# Reshaping a minibinder against an Amycolatopsis DUF2846 domain-containing protein

Target sequence: MTDTSEVRPLEPRQLKWSARRKLRKARREGRTGLLAYAVIPSSNRNGYRYLRFVYVREGRRQLYAGSVDDRSVRWVDLPPGTHRLDFVVSGAGKEVALHREITLEPRQVLVSWCYTTYSVKPFDRHPRPNRWYIGVLDPPPREG

Starting minibinder, 64 residues: MPNYDLPDNGVPKFTLKSGKIATVYVISSDDKKPPKVYVELDAKVYRLTKEQAQRFLARRGVVQ

This is the structural model for those sequences.
Amino acid sequence: MTDTSEVRPLEPRQLKWSARRKLRKARREGRTGLLAYAVIPSSNRNGYRYLRFVYVREGRRQLYAGSVDDRSVRWVDLPPGTHRLDFVVSGAGKEVALHREITLEPRQVLVSWCYTTYSVKPFDRHPRPNRWYIGVLDPPPREG
Amino acid sequence: MPNYDLPDNGVPKFTLKSGKIATVYVISSDDKKPPKVYVELDAKVYRLTKEQAQRFLARRGVVQ
């Protein structure tokens, strides 16, 4: 059984309400940074045995960490420039990481969220890959 | 006498005296709620309070 991750383009309309709210706040304040969250479907088997954890890190710095029990959106200020980031799903003795180099201009927002499922050992007939939605959003135009 | 200060949000890893790795997930989502803490060891995950996670690590011993 292979635990894998794939990336899809970010579509801002697909952001959940609390993420859109935090995005609007960050834009009003002219901030540059990361908006991150995770969607981790629950399982009713054994509670926590097959929990998945999602995190985003820059080197040794953990920018975001999320779990099935915590779906909250997190904002993290980042300076403009090039960031080498790891997008990681872990749990059940496994870890799958994507490595991306992302450049932010002032007032840009990196949005990242991950949809993951429990990985059920050898009887999982159709395991779904972890899906990341990653994109850099420009600030809104000042004059329309 | 190690101090197991856990971050407000992050995934620190600890090498135990047994040689095994304990992974601690500290998930903070809301200023009004304490962070949720999980410890993973031997492919099992325990949902704990921050204090319980610190005792979990102390009982097993973090590497020297």
């Amino acid at each position: 059984m292979t635990d894998t991750s794939e990336v899809r383009p970010l579509e801002p309309r697909q952001l959940k309400w609390s993420a859109r709210r935090k995005l609007r706040k960050a834009r009003r304040e002219g901030r540059t940074g990361l908006l991150a969250y995770a969607v981790i479907p629950s399982s009713n088997r054994n509670g926590y045995r097959y929990l998945r954890f999602v995190y985003v890190r820059e080197g040794r710095r953990q920018l975001y960490a999320g779990s099935v029990d915590d779906r909250s959106v997190r904002w993290v200020d980042l300076p403009p420039g090039t960031h080498r980031l790891d997008f990681v799903v872990s749990g059940a003795g496994k870890e799958v990481a994507l490595h991306r180099e992302i450049t932010l201009e002032p007032r840009q927002v990196l949005v990242s969220w991950c949809y993951t499922t429990y990985s059920v050992k050898p009887f999982d007939r159709h395991p779904r890959p972890n899906r990341w939605y990653i994109g850099v959003l420009d600030p809104p135009p000042r004059e329309g | 006498m190690p101090n197991y200060d856990l971050p407000d949000n992050g995934v620190p890893k600890f090498t135990l005296k047994s040689g095994k790795i304990a992974t601690v997930y500290v998930i903070s989502s809301d200023d009004k709620k304490p962070p949720k803490v999980y410890v993973e060891l031997d492919a099992k995950v325990y949902r704990l309070t921050k204090e319980q996670a610190q005792r979990f690590l102390a009982r097993r011993g973090v590497v020297q």

The site on this DUF2846 domain-containing protein spanned several strands and their neighboring loops. The target's strands carried F53, Y55, R57, Q62 through S67, and E95, while its loops included R49 through L51 and G91 through G93. All structures and outcomes here were computed, and none was verified by measurement.

Each round made changes to the template, meaning the best design so far.

## The binder's second strand and the following loop

Introducing I27K gave a decline in predicted binding. Neither the starting design nor this second-strand variant could be placed reliably on the target, so contacts could not explain the result.

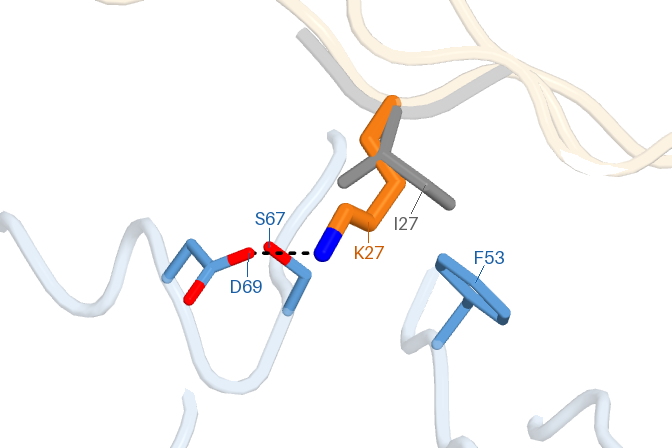
I27K near target F53, S67 and D69, with the old binder laid onto the new pose (old side chain gray, new orange, target residues blue). Dashes in these pictures mark polar contacts in a single prediction; the text goes by what most predictions agree on, which may be fewer bonds.

Predicted binding under V26Y was impaired. This put a bulky aromatic ring on the same strand, but the binder's position remained uncertain, and the starting design stayed the template.

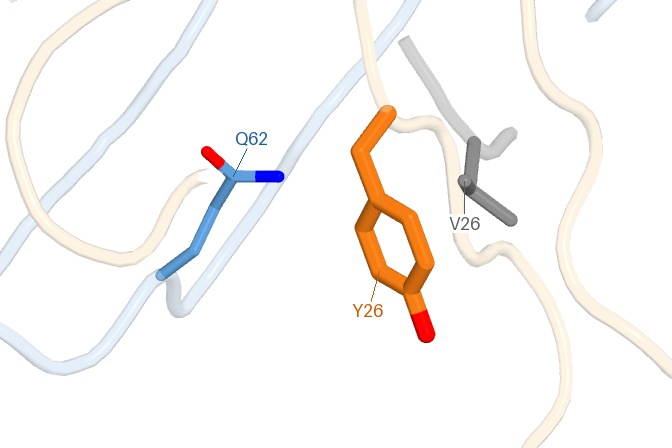
V26Y near target Q62.

Against the target, D30E made for a better binder in the model. The longer loop side chain formed a salt bridge with target K22, and the binder now had a credible placement. Glutamate's extra methylene may have brought the charge within reach. D30E was carried forward.

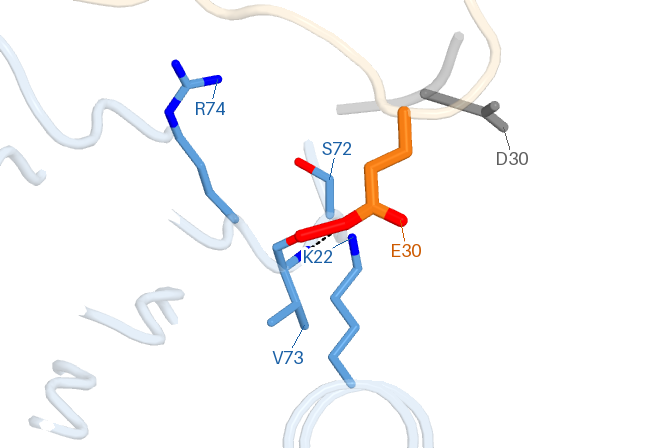
D30E with target K22, S72, V73 and R74.

## Polar side chains around the binder's sheet

In silico, V26F/E40D lowered affinity. In the template, binder V26 only grazed target A65, while E40, on the third strand, lay against target G91 and hydrogen-bonded to the backbone of A92 and G93. The variant had no dependable placement. Aspartate may have been too short for that loop, though the two changes were not separated.

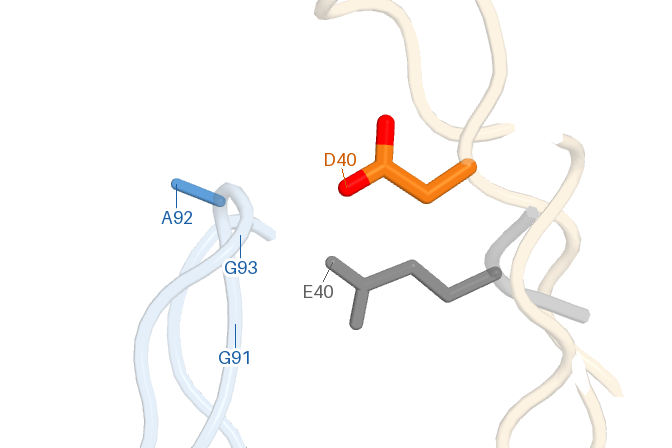
E40D with target G91, A92 and G93.

After K13Y/E30R, the binder showed a large loss in predicted affinity and could no longer be positioned reliably. Binder K13, on the first strand, had formed a salt bridge with target E95, as E30 had with target K22. Removing one charge and reversing the other probably sacrificed both attractions.

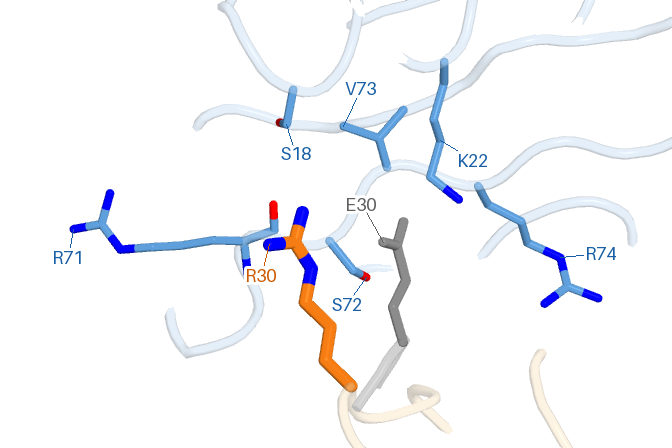
E30R laid onto the template's pose, near target K22, R71 and R74.

Introducing V26A/S28D brought a decline in modelled binding and left the placement uncertain. Binder V26 had only brushed target A65, and the loop residue S28 had skimmed target D70, S72 and R74. Such light contacts explained little.

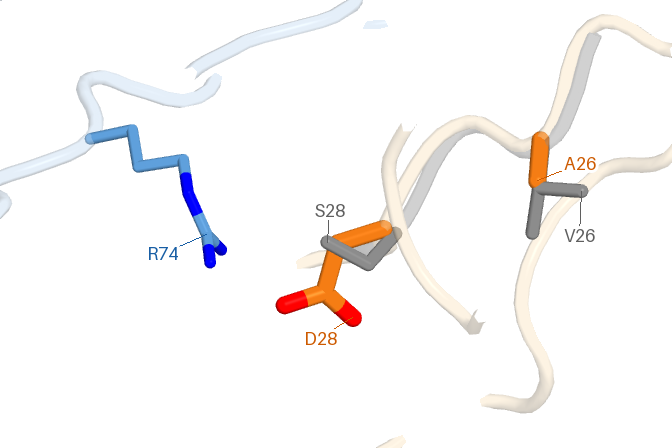
V26A/S28D laid onto the template's pose, near target R74.

## The surface around target F53 and Y55

Predicted binding under Y38F/V45S was greatly improved. On the binder's third strand, F38 kept the tyrosine's packing against target L51 and F53 and added S67. On the fourth, V45 had scarcely reached target F53, whereas S45 nestled against L51 and F53 and made a backbone-to-backbone hydrogen bond with target R49. The smaller side chain may have let the main chains approach.

Elsewhere, binder I27 gained contact with target F53, binder N9 shifted from target A65 and R74 to Q62, and binder V11 lost a backbone hydrogen bond to that glutamine. Both changes entered the template.

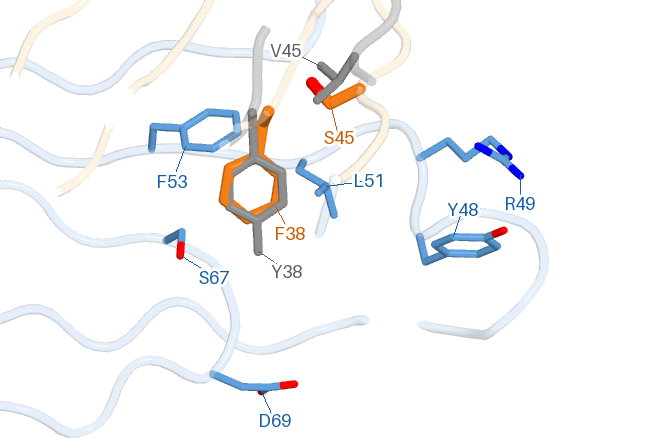
Y38F/V45S with target R49, L51, F53 and S67.

Against the target, N9M/V11Y made for a far better predicted binder. In the loop before the binder's first strand, M9 gave up asparagine's hydrogen bonds to target Q62 and stretched across Q62, Y64 and A65. Y11 retained valine's contact with target Y55, reached E95 and hydrogen-bonded to R57.

Binder G10 and Y25 also gained contacts with target Y55, and binder K13 regained its salt bridge with E95. The larger side chains plausibly seated the loop more fully, though neither could be credited alone. Both were kept.

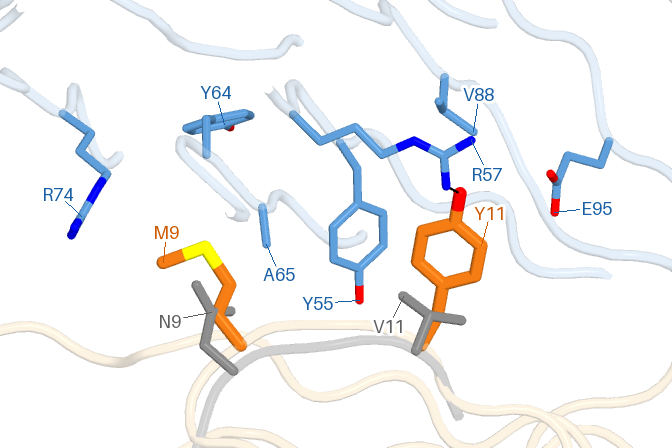
N9M/V11Y with target Y55, R57, Y64, A65 and E95.

In silico, I27V/F38M sharply lowered affinity and left no trustworthy pose. Binder I27 had covered target F53, A65, G66 and S67, while F38 covered L51, F53 and S67. Both replacements were hydrophobic, suggesting that this patch also depended on size and shape.

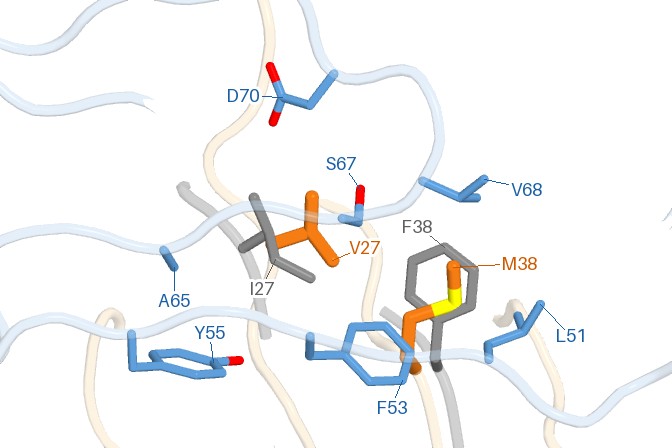
I27V/F38M laid onto the template's pose, near target L51, F53, A65 and S67.

After K13R/F38Y, the binder showed rough parity with the template in predicted affinity. Arginine preserved the salt bridge to target E95, and tyrosine covered the same target residues as phenylalanine. Binder M9 gained target L63, while binder I27 lost target F53 and binder K36 lost its hydrogen bond to target S67. Conserving the charge and the ring apparently sufficed, and the template stayed as it was.

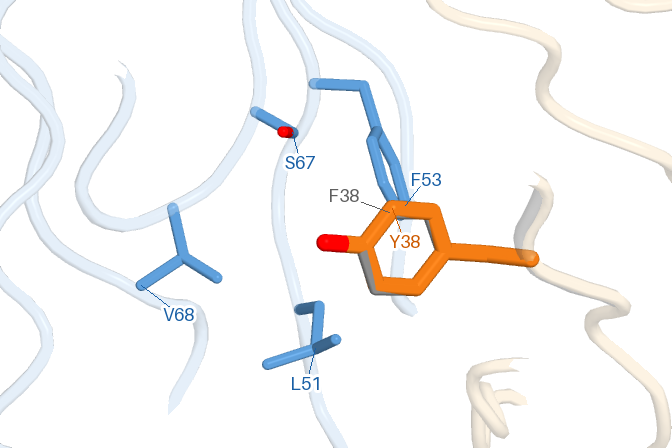
F38Y with target L51, F53, S67 and V68.

Modelled binding under Y11H/Y25H was essentially preserved. Binder H11 still met target Y55 and hydrogen-bonded to R57, and now to E95 too. On the second strand, Y25 had rested against target F53, Y55 and S90, with hydrogen bonds to S90 and the G91 backbone. H25 kept the F53 contact and hydrogen-bonded to Y55 instead.

Binder M9 and I27 gained packing, but G10 and V26 lost backbone hydrogen bonds to target Y55, and K36 lost its salt bridge to target D70. Gains may have offset losses, and the histidines were not adopted.

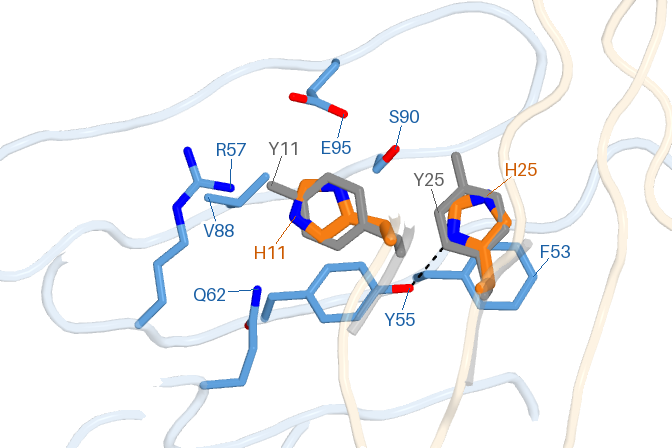
Y11H/Y25H with target F53, Y55, R57, S90 and E95.

## The target's loops and the strands beside them

Against the target, E40K/Y46A made for a much worse binder in the model, with no reliable placement. Lysine could not accept hydrogen bonds from the backbone of target A92 and G93 as glutamate could. Alanine removed the fourth-strand ring that had leaned on target R49. Either loss could have been responsible.

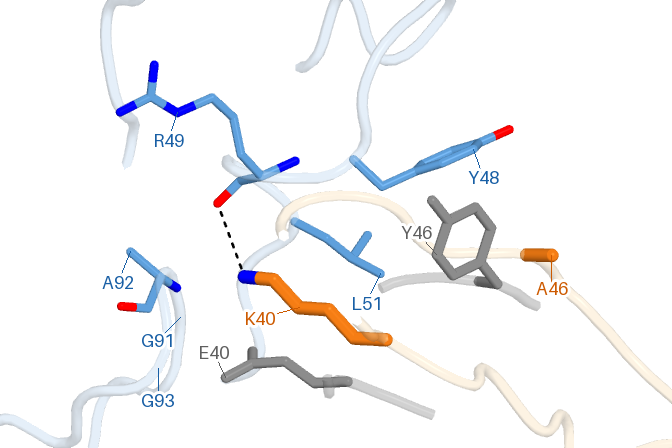
E40K/Y46A with target R49, G91, A92 and G93.

In silico, E30L/E40L lowered affinity steeply and left the pose unresolved. In this template, binder E30 only grazed target S72 and V73, whereas E40 still held the backbone of target A92 and G93. Leucine's side chain cannot hydrogen-bond, which made position 40 the likelier cause, though it was not isolated.

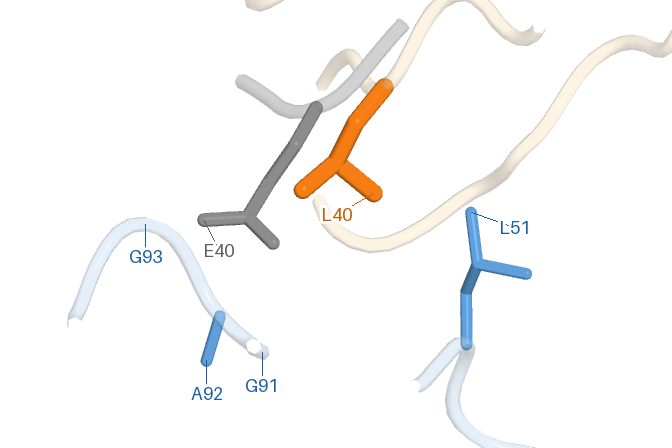
E40L with target L51, G91, A92 and G93.

After F38Y alone, predicted affinity was about level with the template, which was retained. The ring still sat against target L51, F53 and S67, although binder K36 lost its links to target S67 and D70. Since restoring the hydroxyl mattered little here, V45S probably supplied most of the earlier gain from Y38F/V45S.

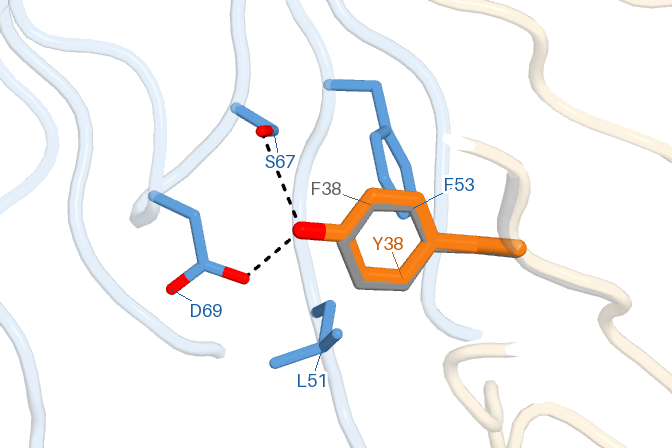
F38Y with target L51, F53, S67 and D69.

Introducing V26A/I27L produced a large decline in computed binding, with no convincing placement. The backbone of binder V26 had hydrogen-bonded to target Y55, and I27 had fitted against target F53 and A65 through S67. Both changes removed beta branching, which favors strands, so they may have disturbed the strand as well as its fit.

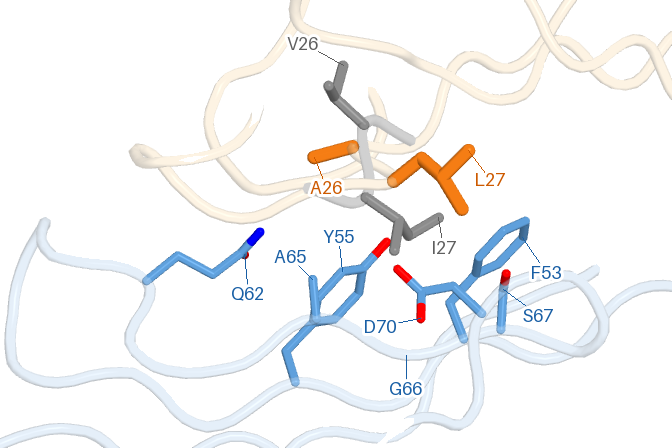
V26A/I27L with target F53, Y55, A65, G66 and S67.

Predicted binding under K13Y/E40D was severely impaired, and the binder adopted a different pose. Position 13 traded its salt bridge with target E95 for packing against R61 and Q62 and a hydrogen bond to the Q62 backbone. Position 40 left the target's G91 loop to contact F53 and hydrogen-bond to Y55 and S90. These new contacts apparently did not compensate for the old arrangement.

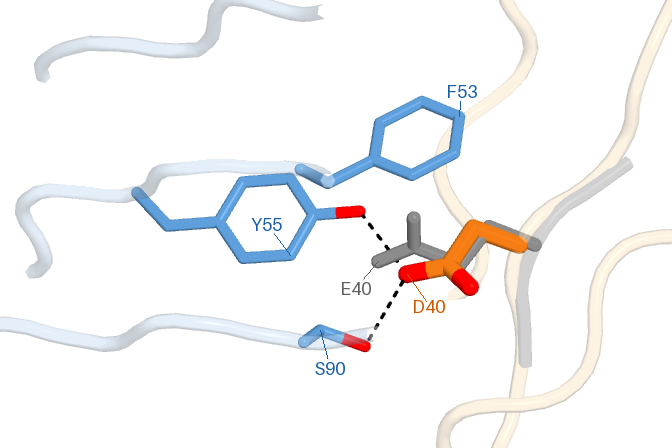
E40D near target F53, Y55 and S90, with the old binder laid onto the new pose.

Against the target, F38V/A43P made for a far weaker predicted binder whose position was uncertain. Valine removed the ring that had covered target L51, F53 and S67. Proline replaced a loop alanine tucked against target Y50 and A92, and may have crowded them or distorted the turn. Their separate effects remained unknown.

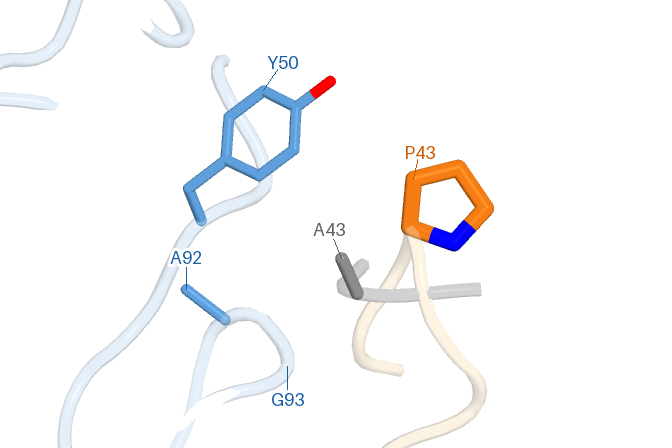
A43P laid onto the template's pose, near target Y50, A92 and G93.

## The whole interface

The best design combined N9M/V11Y/D30E/Y38F/V45S and was predicted to bind far better than the start, with a confidently modelled interface.

Final sequence: MPNYDLPDMGYPKFTLKSGKIATVYVISSEDKKPPKVFVELDAKSYRLTKEQAQRFLARRGVVQ

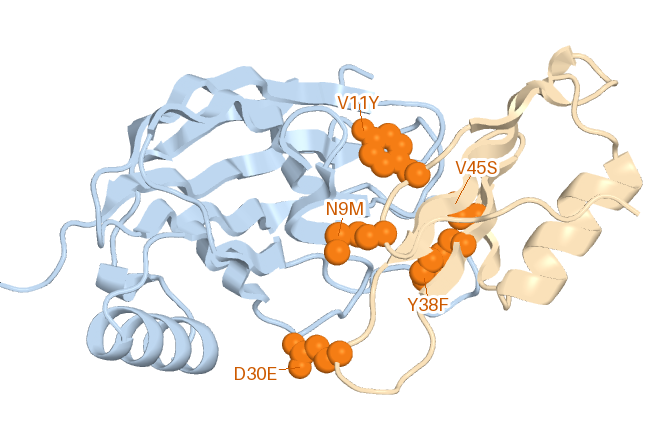
The final complex, with the target pale blue, the binder pale orange and side chains that differ from the start as orange spheres.

The predictions favored a binder that covered the surface around target F53 with isoleucine at 27, phenylalanine or tyrosine at 38, and a small serine at 45 whose backbone paired with target R49. They also favored methionine at 9, across target Q62, Y64 and A65, together with a ring capable of hydrogen bonding at 11, beside target Y55 and R57. Tyrosines or histidines served about equally at binder positions 11 and 25.

Around this packing, the better models kept a positive charge at 13 for target E95 and glutamate at 40 for the backbone of target A92 and G93. Glutamate at 30 helped early, although its salt bridge did not persist.

The predictions disfavored lysine at 27 and tyrosine at 26. On the less direct evidence of paired changes, they also argued against other replacements of binder V26, I27 or E40, losing the charge at 13, removing the rings at 38 or 46, and placing proline at 43.